Scientist: An aspartate on a helix of our target, a RidA family protein from Comamonadaceae, takes hydrogen bonds from the light chain of the starting antibody Fv.

The target is: MFVSGATAGTAAPYDTAQQTRIVFDKILARLAEHGATRDDIRKLTVFLTDIREYALFSEVRNQLFADSPAPPASSAVEARLGSASVRVEIEAIAVRLGG

The starting Fv is: VH: EVKLEESGGGLVQPGGSMKLSCAASGFDISGVDMDWVRQSPEKGLEWVAEIETMSEGYAIHYAESVKGRFTVSRDDSKSSVYLQMNSLRAEDTGIYYCSGGVFAYWGQGTLVTVSA VL: QVVLTQSPGIMSASPGEKVTITCSASSSVFSMYWFQQKPGTSPKLWIYSTSYLASGVPARFRGSGSGTSYSLTISRMEAEDAATYYCQQLGSLPPTFGGGTKLEIK

Predicted structure:
């Protein structure tokens, strides 16, 4: 199961940490539609407008997965994103665990 | 500067149909998730539907109470979002808001009254 | 579906009083969102991602919480703060709102 790239949207001029929280809320909601949770996420692919802001993203990710027995692998790269206000885009790959 | 404006509400009989429009100005809606939310005295604020952006595959989600009866769509070239409502019921009565940018922006709402 | 229960349903506060409105979630959520609505107007995003003030929101407002327990606090009540406040969660479909807290000025 893939969650396509999610962003906080161009109409919401939030900083990278704030956008990351909004994006994770969207990803969690999409997973829940298919009966999946954060614990089913196996991979995150993260696009940052500015890689120097990695810590702003990673702090939020670490909070979300702080008590997870199997946090996902993640990769973050710098990319020019689809709007000037977008600071982060995150794609997720989730696999329902056998049970 | 950012403006969302709903239109198309009014009085309709149970079982009837109605199409709401939402016109956006002051921003480019093509990169923005768009939602419909309704409000009534009985149920308060109730999310109705979402349509996501092209980069998110135009994914659509509906509240269970409207699934199969309502259809959300968007036309980014016209900066517009639509809600086609069929098989209307009394419980669909309320003010319908268009909202965008993860509920950062809201229109003024359009009243839909479903009554015999 | 996550049910949000706001408390109190209605309250009054004098100018300068500290106000706290709570929102309890039926299951844990990652973030909470708050909206202000005045009669005859649409809701306005007031606090997003639990603790961040939306543009134009006075600094006397604060959001806090985690898990199942969240709050909106006004450090010093002003007359213009009289409104209904709604909490919202986005971490589970469908997105859900609390029933609202009507805040009146004494």
């Amino acid at each position: 199961m893939f969650v396509s790239g999610a962003t906080a949207g161009t109409a919401a001029p939030y900083d990278t940490a704030q956008q990351t929280r909004i994006v994770f809320d969207k990803i969690l909601a999409r997973l829940a539609e298919h009966g999946a949770t954060r614990d089913d996420i196996r991979k995150l692919t993260v696009f940052l407008t500015d890689i120097r802001e990695y810590a702003l993203f990673s702090e939020v990710r670490n909070q979300l997965f702080a008590d997870s027995p199997a946090p996902p692998a993640s990769s973050a790269v710098e990319a020019r994103l689809g709007s000037a206000s977008v600071r982060v885009e995150i794609e997720a790959i989730a696999v329902r665990l056998g049970g | 500067e950012v403006k969302l404006e709903e239109s198309g509400g009014g009085l309709v009989q149970p079982g009837g149909s109605m199409k709401l429009s939402c016109a956006a100005s002051g921003f480019d809606i093509s990169g923005v998730d768009m939602d419909w939310v309704r409000q009534s005295p009985e149920k308060g604020l109730e999310w109705v539907a979402e349509i996501e952006t092209m980069s998110e595959g135009y994914a659509i989600h509906y509240a269970e109470s409207v699934k199969g009866r309502f259809t959300v769509s968007r036309d980014d070239s016209k900066s517009s979002v639509y809600l086609q409502m069929n098989s209307l019921r009394a419980e669909d009565t309320g003010i319908y808001y268009c909202s965008g940018g993860v509920f950062a922006y809201w229109g003024q709402g359009t009243l839909v009254t479903v009554s015999a | 579906q996550v049910v949000l229960t706001q408390s109190p349903g209605i309250m009054s506060a004098s100018p300068g009083e500290k106000v706290t409105i709570t929102c309890s979630a039926s299951s844990s959520v990652f973030s909470m969102y708050w909206f202000q609505q005045k009669p005859g107007t649409s809701p306005k995003l007031w606090i997003y991602s639990t603790s961040y003030l939306a543009s134009g929101v006075p600094a006397r407002f604060r959001g806090s919480g985690s898990g199942t327990s969240y709050s909106l606090t006004i450090s010093r009540m002003e007359a213009e703060d009289a409104a209904t406040y709604y909490c919202q969660q986005l971490g589970s479909l469908p997105p859900t709102f609390g029933g609202g807290t009507k805040l009146e000025i004494k």

Colleague: Everything we say about structures and binding comes from computational prediction, not measurement. Antibody residues carry HC or LC, for heavy or light chain, and are numbered sequentially along each chain; unlabelled residues are the target's. Each mutant is made from the best design so far, the parent.

Scientist: What does HC D33G with LC S92A do? HC Asp33 forms a salt bridge with Lys26, while LC Ser92 grazes Ala29 and Ala32.

Colleague: Computed binding goes down, and no reliable pose emerges. Losing the salt bridge is a plausible cause, but the two changes cannot be separated here.

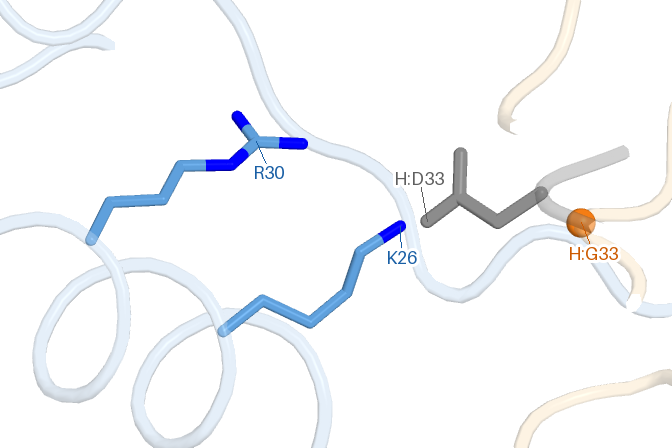
HC D33G near Lys26 and Arg30, with the old side chain gray, the new one orange and target residues blue. Dashes in these pictures mark polar contacts in a single prediction; the text follows the consensus of the predictions, so the two can differ.

Scientist: HC Val102 rests against Ile22. What about HC V102I?

Colleague: Computed binding is essentially unchanged, so the parent stays. Isoleucine reaches Lys26 as well as Ile22, and HC Gly31 gains a backbone hydrogen bond with Thr10. Extra contacts need not bring an advantage.

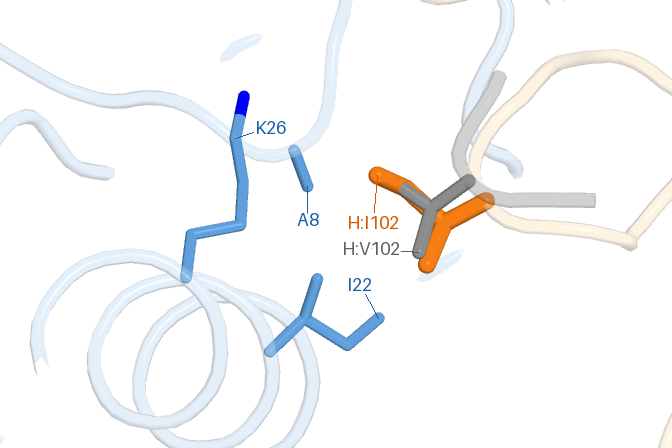
HC V102I with Ala8, Ile22 and Lys26.

Scientist: And LC F30P/Y48R? LC Phe30 nestles among Arg21, Phe24, Leu28, Val60 and Leu64; LC Tyr48 lies against Tyr14 and Gln18, hydrogen bonding to the latter.

Colleague: The pair is predicted to diminish binding greatly, leaving no dependable placement. Both changes remove aromatic rings from the interface, so either or both could be responsible.

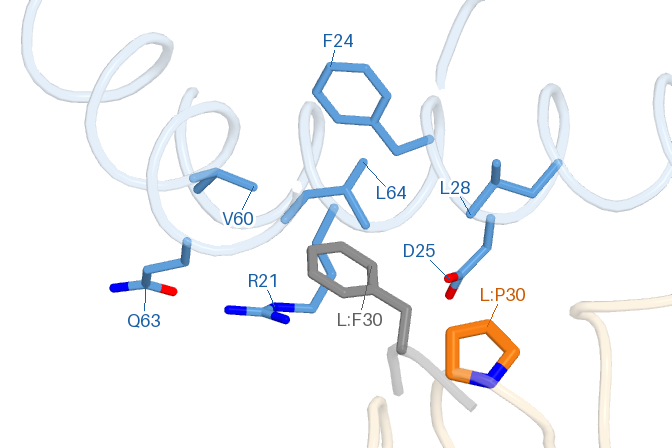
LC F30P with Arg21, Phe24, Asp25, Leu28, Val60, Gln63 and Leu64.

Scientist: HC Gly31 only brushes Gly9 and Thr10. How does HC G31E fare?

Colleague: It is predicted to boost binding and becomes the parent. The glutamate lies against Ser83, so the gain may come from reaching a loop that glycine cannot.

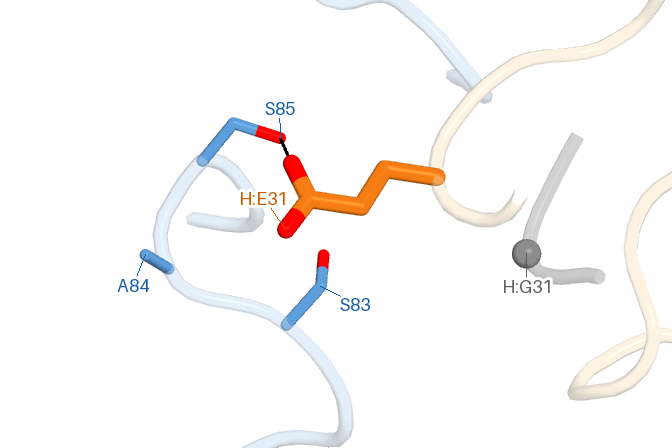
HC G31E with Ser83, Ala84 and Ser85.

Scientist: LC L90A shortens a leucine in slight contact with Asp25 and Ala29. What happens?

Colleague: Computed binding goes down. Alanine keeps those faint contacts, and HC Glu31 even gains a hydrogen bond to Ser83, so the contacts don't explain the loss.

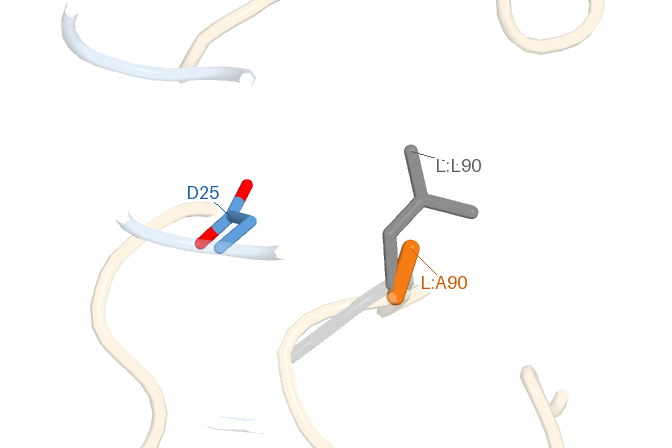
LC L90A with Asp25.

Scientist: What about LC S92I, where the serine just skims Ala29?

Colleague: Computed binding goes down sharply, and the Fv has no convincing pose. A bulky, branched side chain may not fit so near the helix.

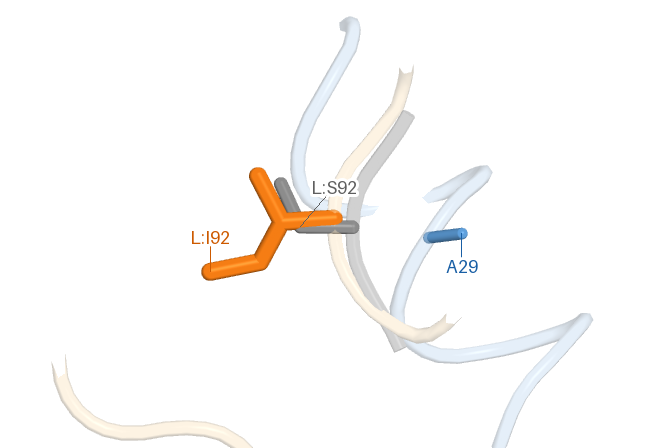
LC S92I with Ala29.

Scientist: HC Phe27 makes only glancing contact with Ala11 in this parent. And HC F27K?

Colleague: That is predicted to diminish binding. Lysine grazes Ala12 instead, which explains little; perhaps the ring helps shape its own loop, CDR-H1.

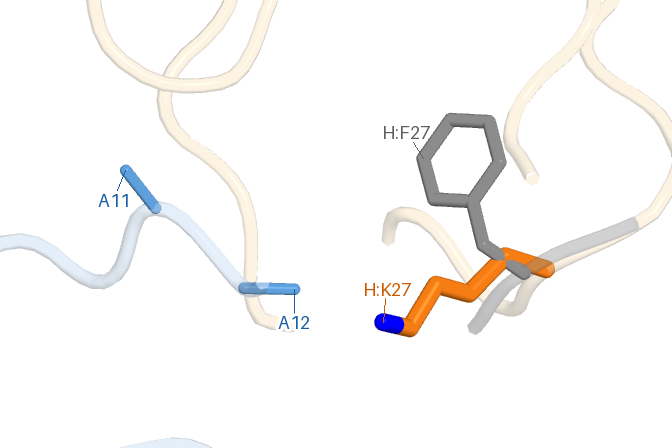
HC F27K with Ala11 and Ala12.

Scientist: LC F30E replaces the ring lying among Arg21, Phe24, Leu28, Val60 and Leu64. What follows?

Colleague: Computed binding goes down, with no trustworthy pose. Despite Arg21, this patch is mostly hydrophobic, and probably repays little of the cost of stripping water from a carboxylate.

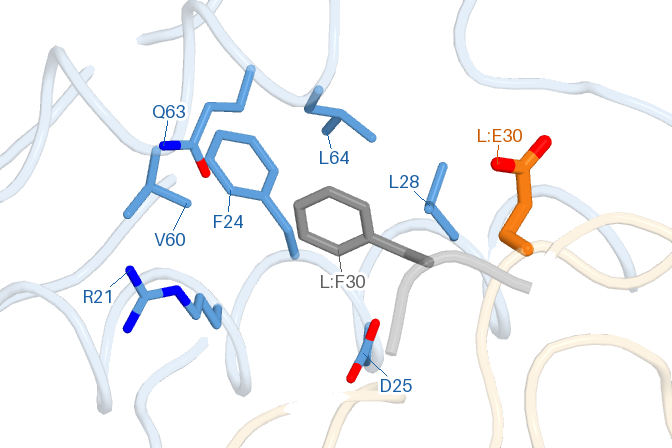
LC F30E with Arg21, Phe24, Asp25, Leu28, Val60, Gln63 and Leu64.

Scientist: LC Ser31 hydrogen bonds to that helix aspartate, Asp25. What does LC S31I do?

Colleague: It is predicted to diminish binding severely, and the placement becomes uncertain. Isoleucine has no hydroxyl to offer and likely crowds the charged group with nonpolar bulk.

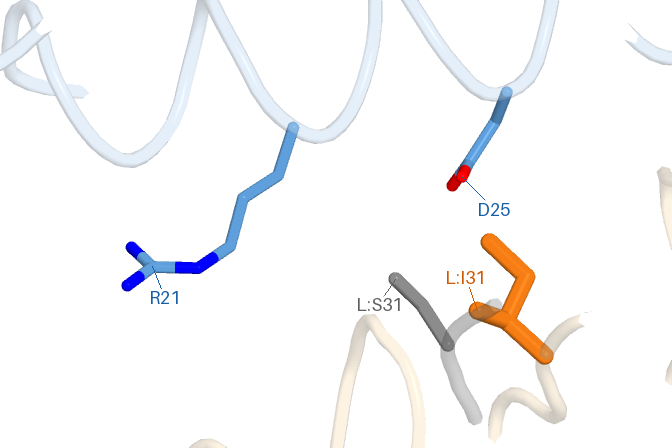
LC S31I with Arg21 and Asp25.

Scientist: Back at LC Ser92, lightly touching Ala29, how about S92K?

Colleague: Computed binding goes down, although lysine meets Ala32 and LC Leu90 settles against Asp25. The position may prefer a small residue, tolerating flexible lysine more easily than branched isoleucine.

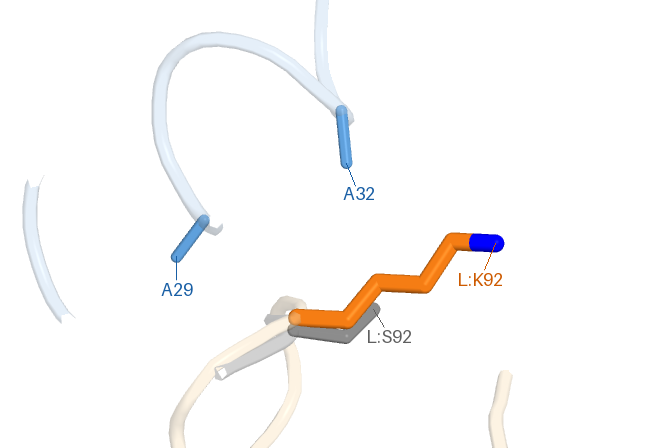
LC S92K with Ala29 and Ala32.

Scientist: HC D33Q puts an amide in place of the acid paired with Lys26. The result?

Colleague: The change is predicted to diminish binding. Glutamine hydrogen bonds to Lys26, while LC Leu45 gains contact with Tyr14 and LC Leu90 with Asp25. Apparently these cannot replace the charge pairing, which the earlier glycine mutant also lacks.

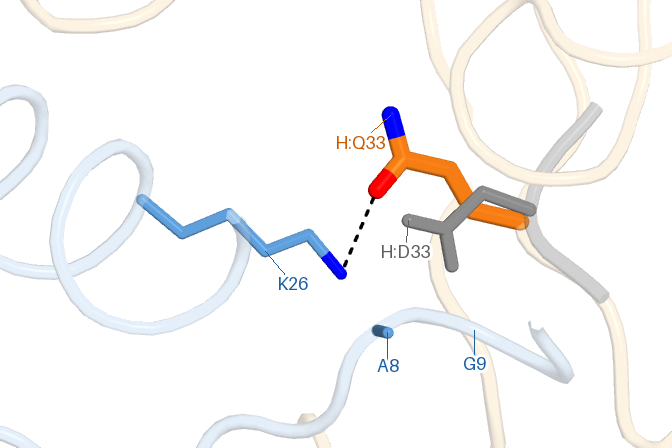
HC D33Q with Ala8, Gly9 and Lys26.

Scientist: LC Gly91 shares a backbone hydrogen bond with Ala29. What about LC G91P?

Colleague: Computed binding goes down, and no clear pose remains. Proline lacks a backbone NH and restricts the loop's shape, either of which could disrupt that bond.

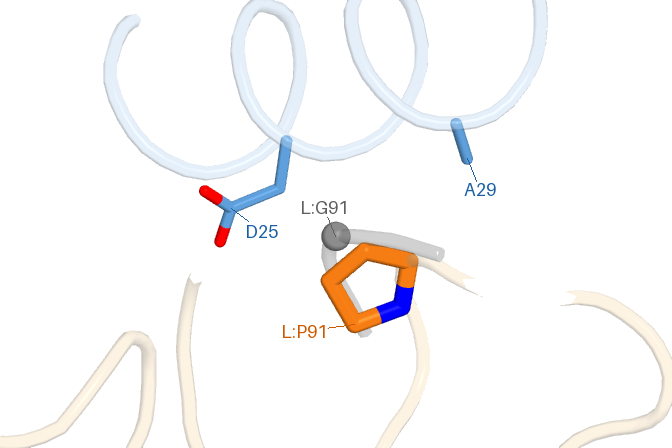
LC G91P with Asp25 and Ala29.

Scientist: And LC G91S, at the same glycine bonded to Ala29?

Colleague: Computed binding goes up, making this the parent. Serine keeps the backbone bond, hydrogen bonds to Asp25 and touches Leu28, while LC Leu90 presses against Asp25. A small hydroxyl seems to give the aspartate another partner without disturbing the loop.

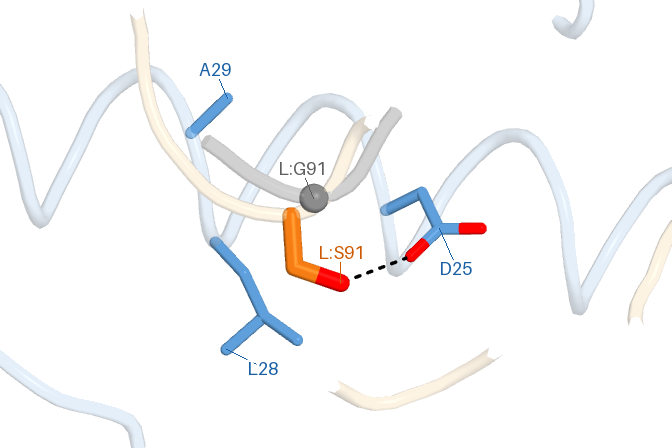
LC G91S with Asp25, Leu28 and Ala29.

Scientist: LC S91T adds a methyl to that serine, beside Asp25, Leu28 and Ala29. How does it fare?

Colleague: Computed binding goes down steeply, without a reliable pose. The hydroxyl is still there, so the likely trouble is branching in a tight space.

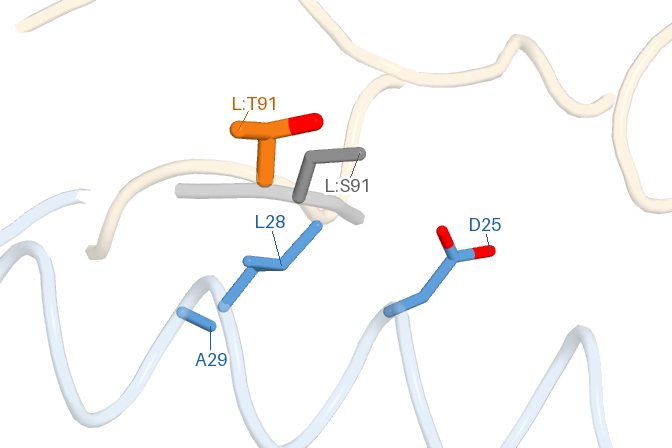
LC S91T with Asp25, Leu28 and Ala29.

Scientist: LC Pro95 has no consistent contact with the target. What does LC P95K do?

Colleague: It is predicted to boost binding and is carried forward. Lysine makes no lasting contact either; LC Phe30 gains contact with Asp25, while LC Tyr33 loses its hydrogen bond there. These shifts don't clearly explain the gain, which may be indirect.

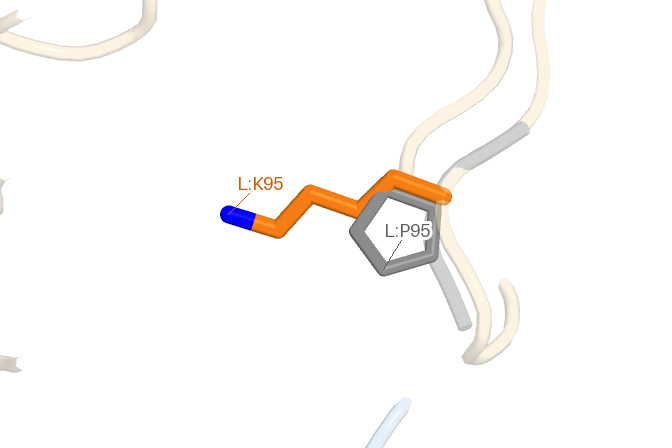
LC P95K, with no target residue near enough to draw.

Scientist: In this parent LC Leu90 sits against Asp25. What does LC L90A do now?

Colleague: Computed binding goes down again, this time by a lot. Alanine only brushes Asp25 and Ala29, LC Phe30 loses contact with Asp25, and HC Val32 loses contact with Gly9. Leucine may brace the surrounding interface in both parents, mattering more once it lies snugly against the target.

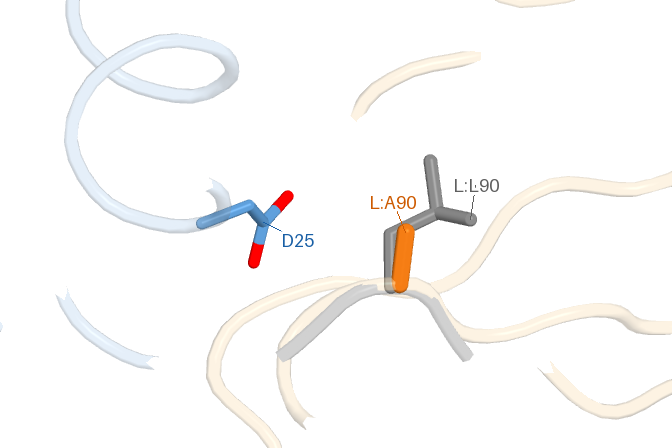
LC L90A in this parent, with Asp25.

Scientist: What about HC Y105P with LC Y48F? HC Tyr105 now grazes Ala11 and Ala12, and LC Tyr48 still lies against Tyr14 and Gln18, with a hydrogen bond to Gln18.

Colleague: Together they are predicted to boost binding, and both are kept. HC Pro105 has no steady contact, LC Phe48 retains the packing without the hydrogen bond, and HC Val102 gains contact with Thr10. The LC Tyr48 hydroxyl looks dispensable here, but neither change can be credited alone.

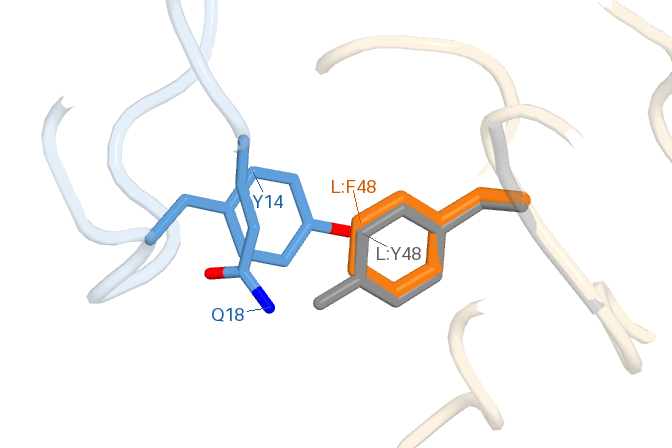
LC Y48F with Tyr14 and Gln18.

Scientist: Which design is best overall?

Colleague: That one, carrying HC G31E/Y105P and LC Y48F/G91S/P95K. Its computed binding is far above the starting design's, and its interface is confidently predicted.

Its sequence is: VH: EVKLEESGGGLVQPGGSMKLSCAASGFDISEVDMDWVRQSPEKGLEWVAEIETMSEGYAIHYAESVKGRFTVSRDDSKSSVYLQMNSLRAEDTGIYYCSGGVFAPWGQGTLVTVSA VL: QVVLTQSPGIMSASPGEKVTITCSASSSVFSMYWFQQKPGTSPKLWIFSTSYLASGVPARFRGSGSGTSYSLTISRMEAEDAATYYCQQLSSLPKTFGGGTKLEIK

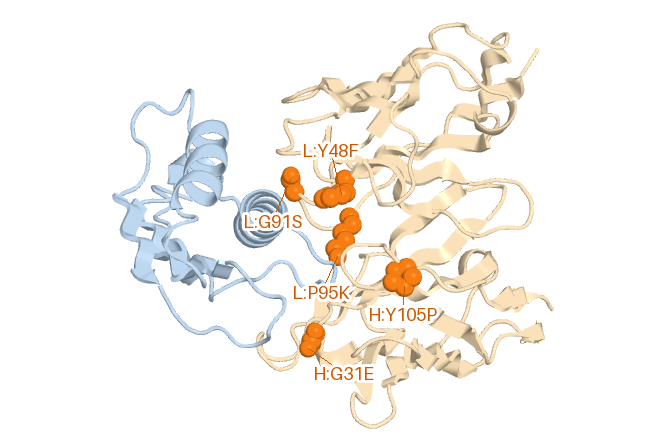
The final complex, with the target pale blue, the binder pale orange and side chains that differ from the start as orange spheres.

Scientist: So what does this target want from a binder?

Colleague: The predictions favor small hydroxyl side chains at LC 31 and LC 91 to hydrogen bond with Asp25, with LC Leu90 alongside. They favor aromatic rings at LC 30, on the hydrophobic patch of Phe24, Leu28, Val60 and Leu64, and at LC 48, against Tyr14 and Gln18. Acids suit the target's basic residues: HC Asp33 pairs with Lys26, and in the model HC Glu52 pairs with Arg30 and HC Glu56 with both, though those two positions are untested. Glutamate at HC 31, reaching Ser83, is also favored, as is lysine at LC 95 for less obvious reasons.

They disfavor removing the charge at HC 33, putting an acid at LC 30 or lysine at HC 27, and trimming LC Leu90. Close to the helix, avoid proline at LC 91, lysine at LC 92 and especially beta-branched side chains at LC 31, 91 and 92, where serine is the favored choice.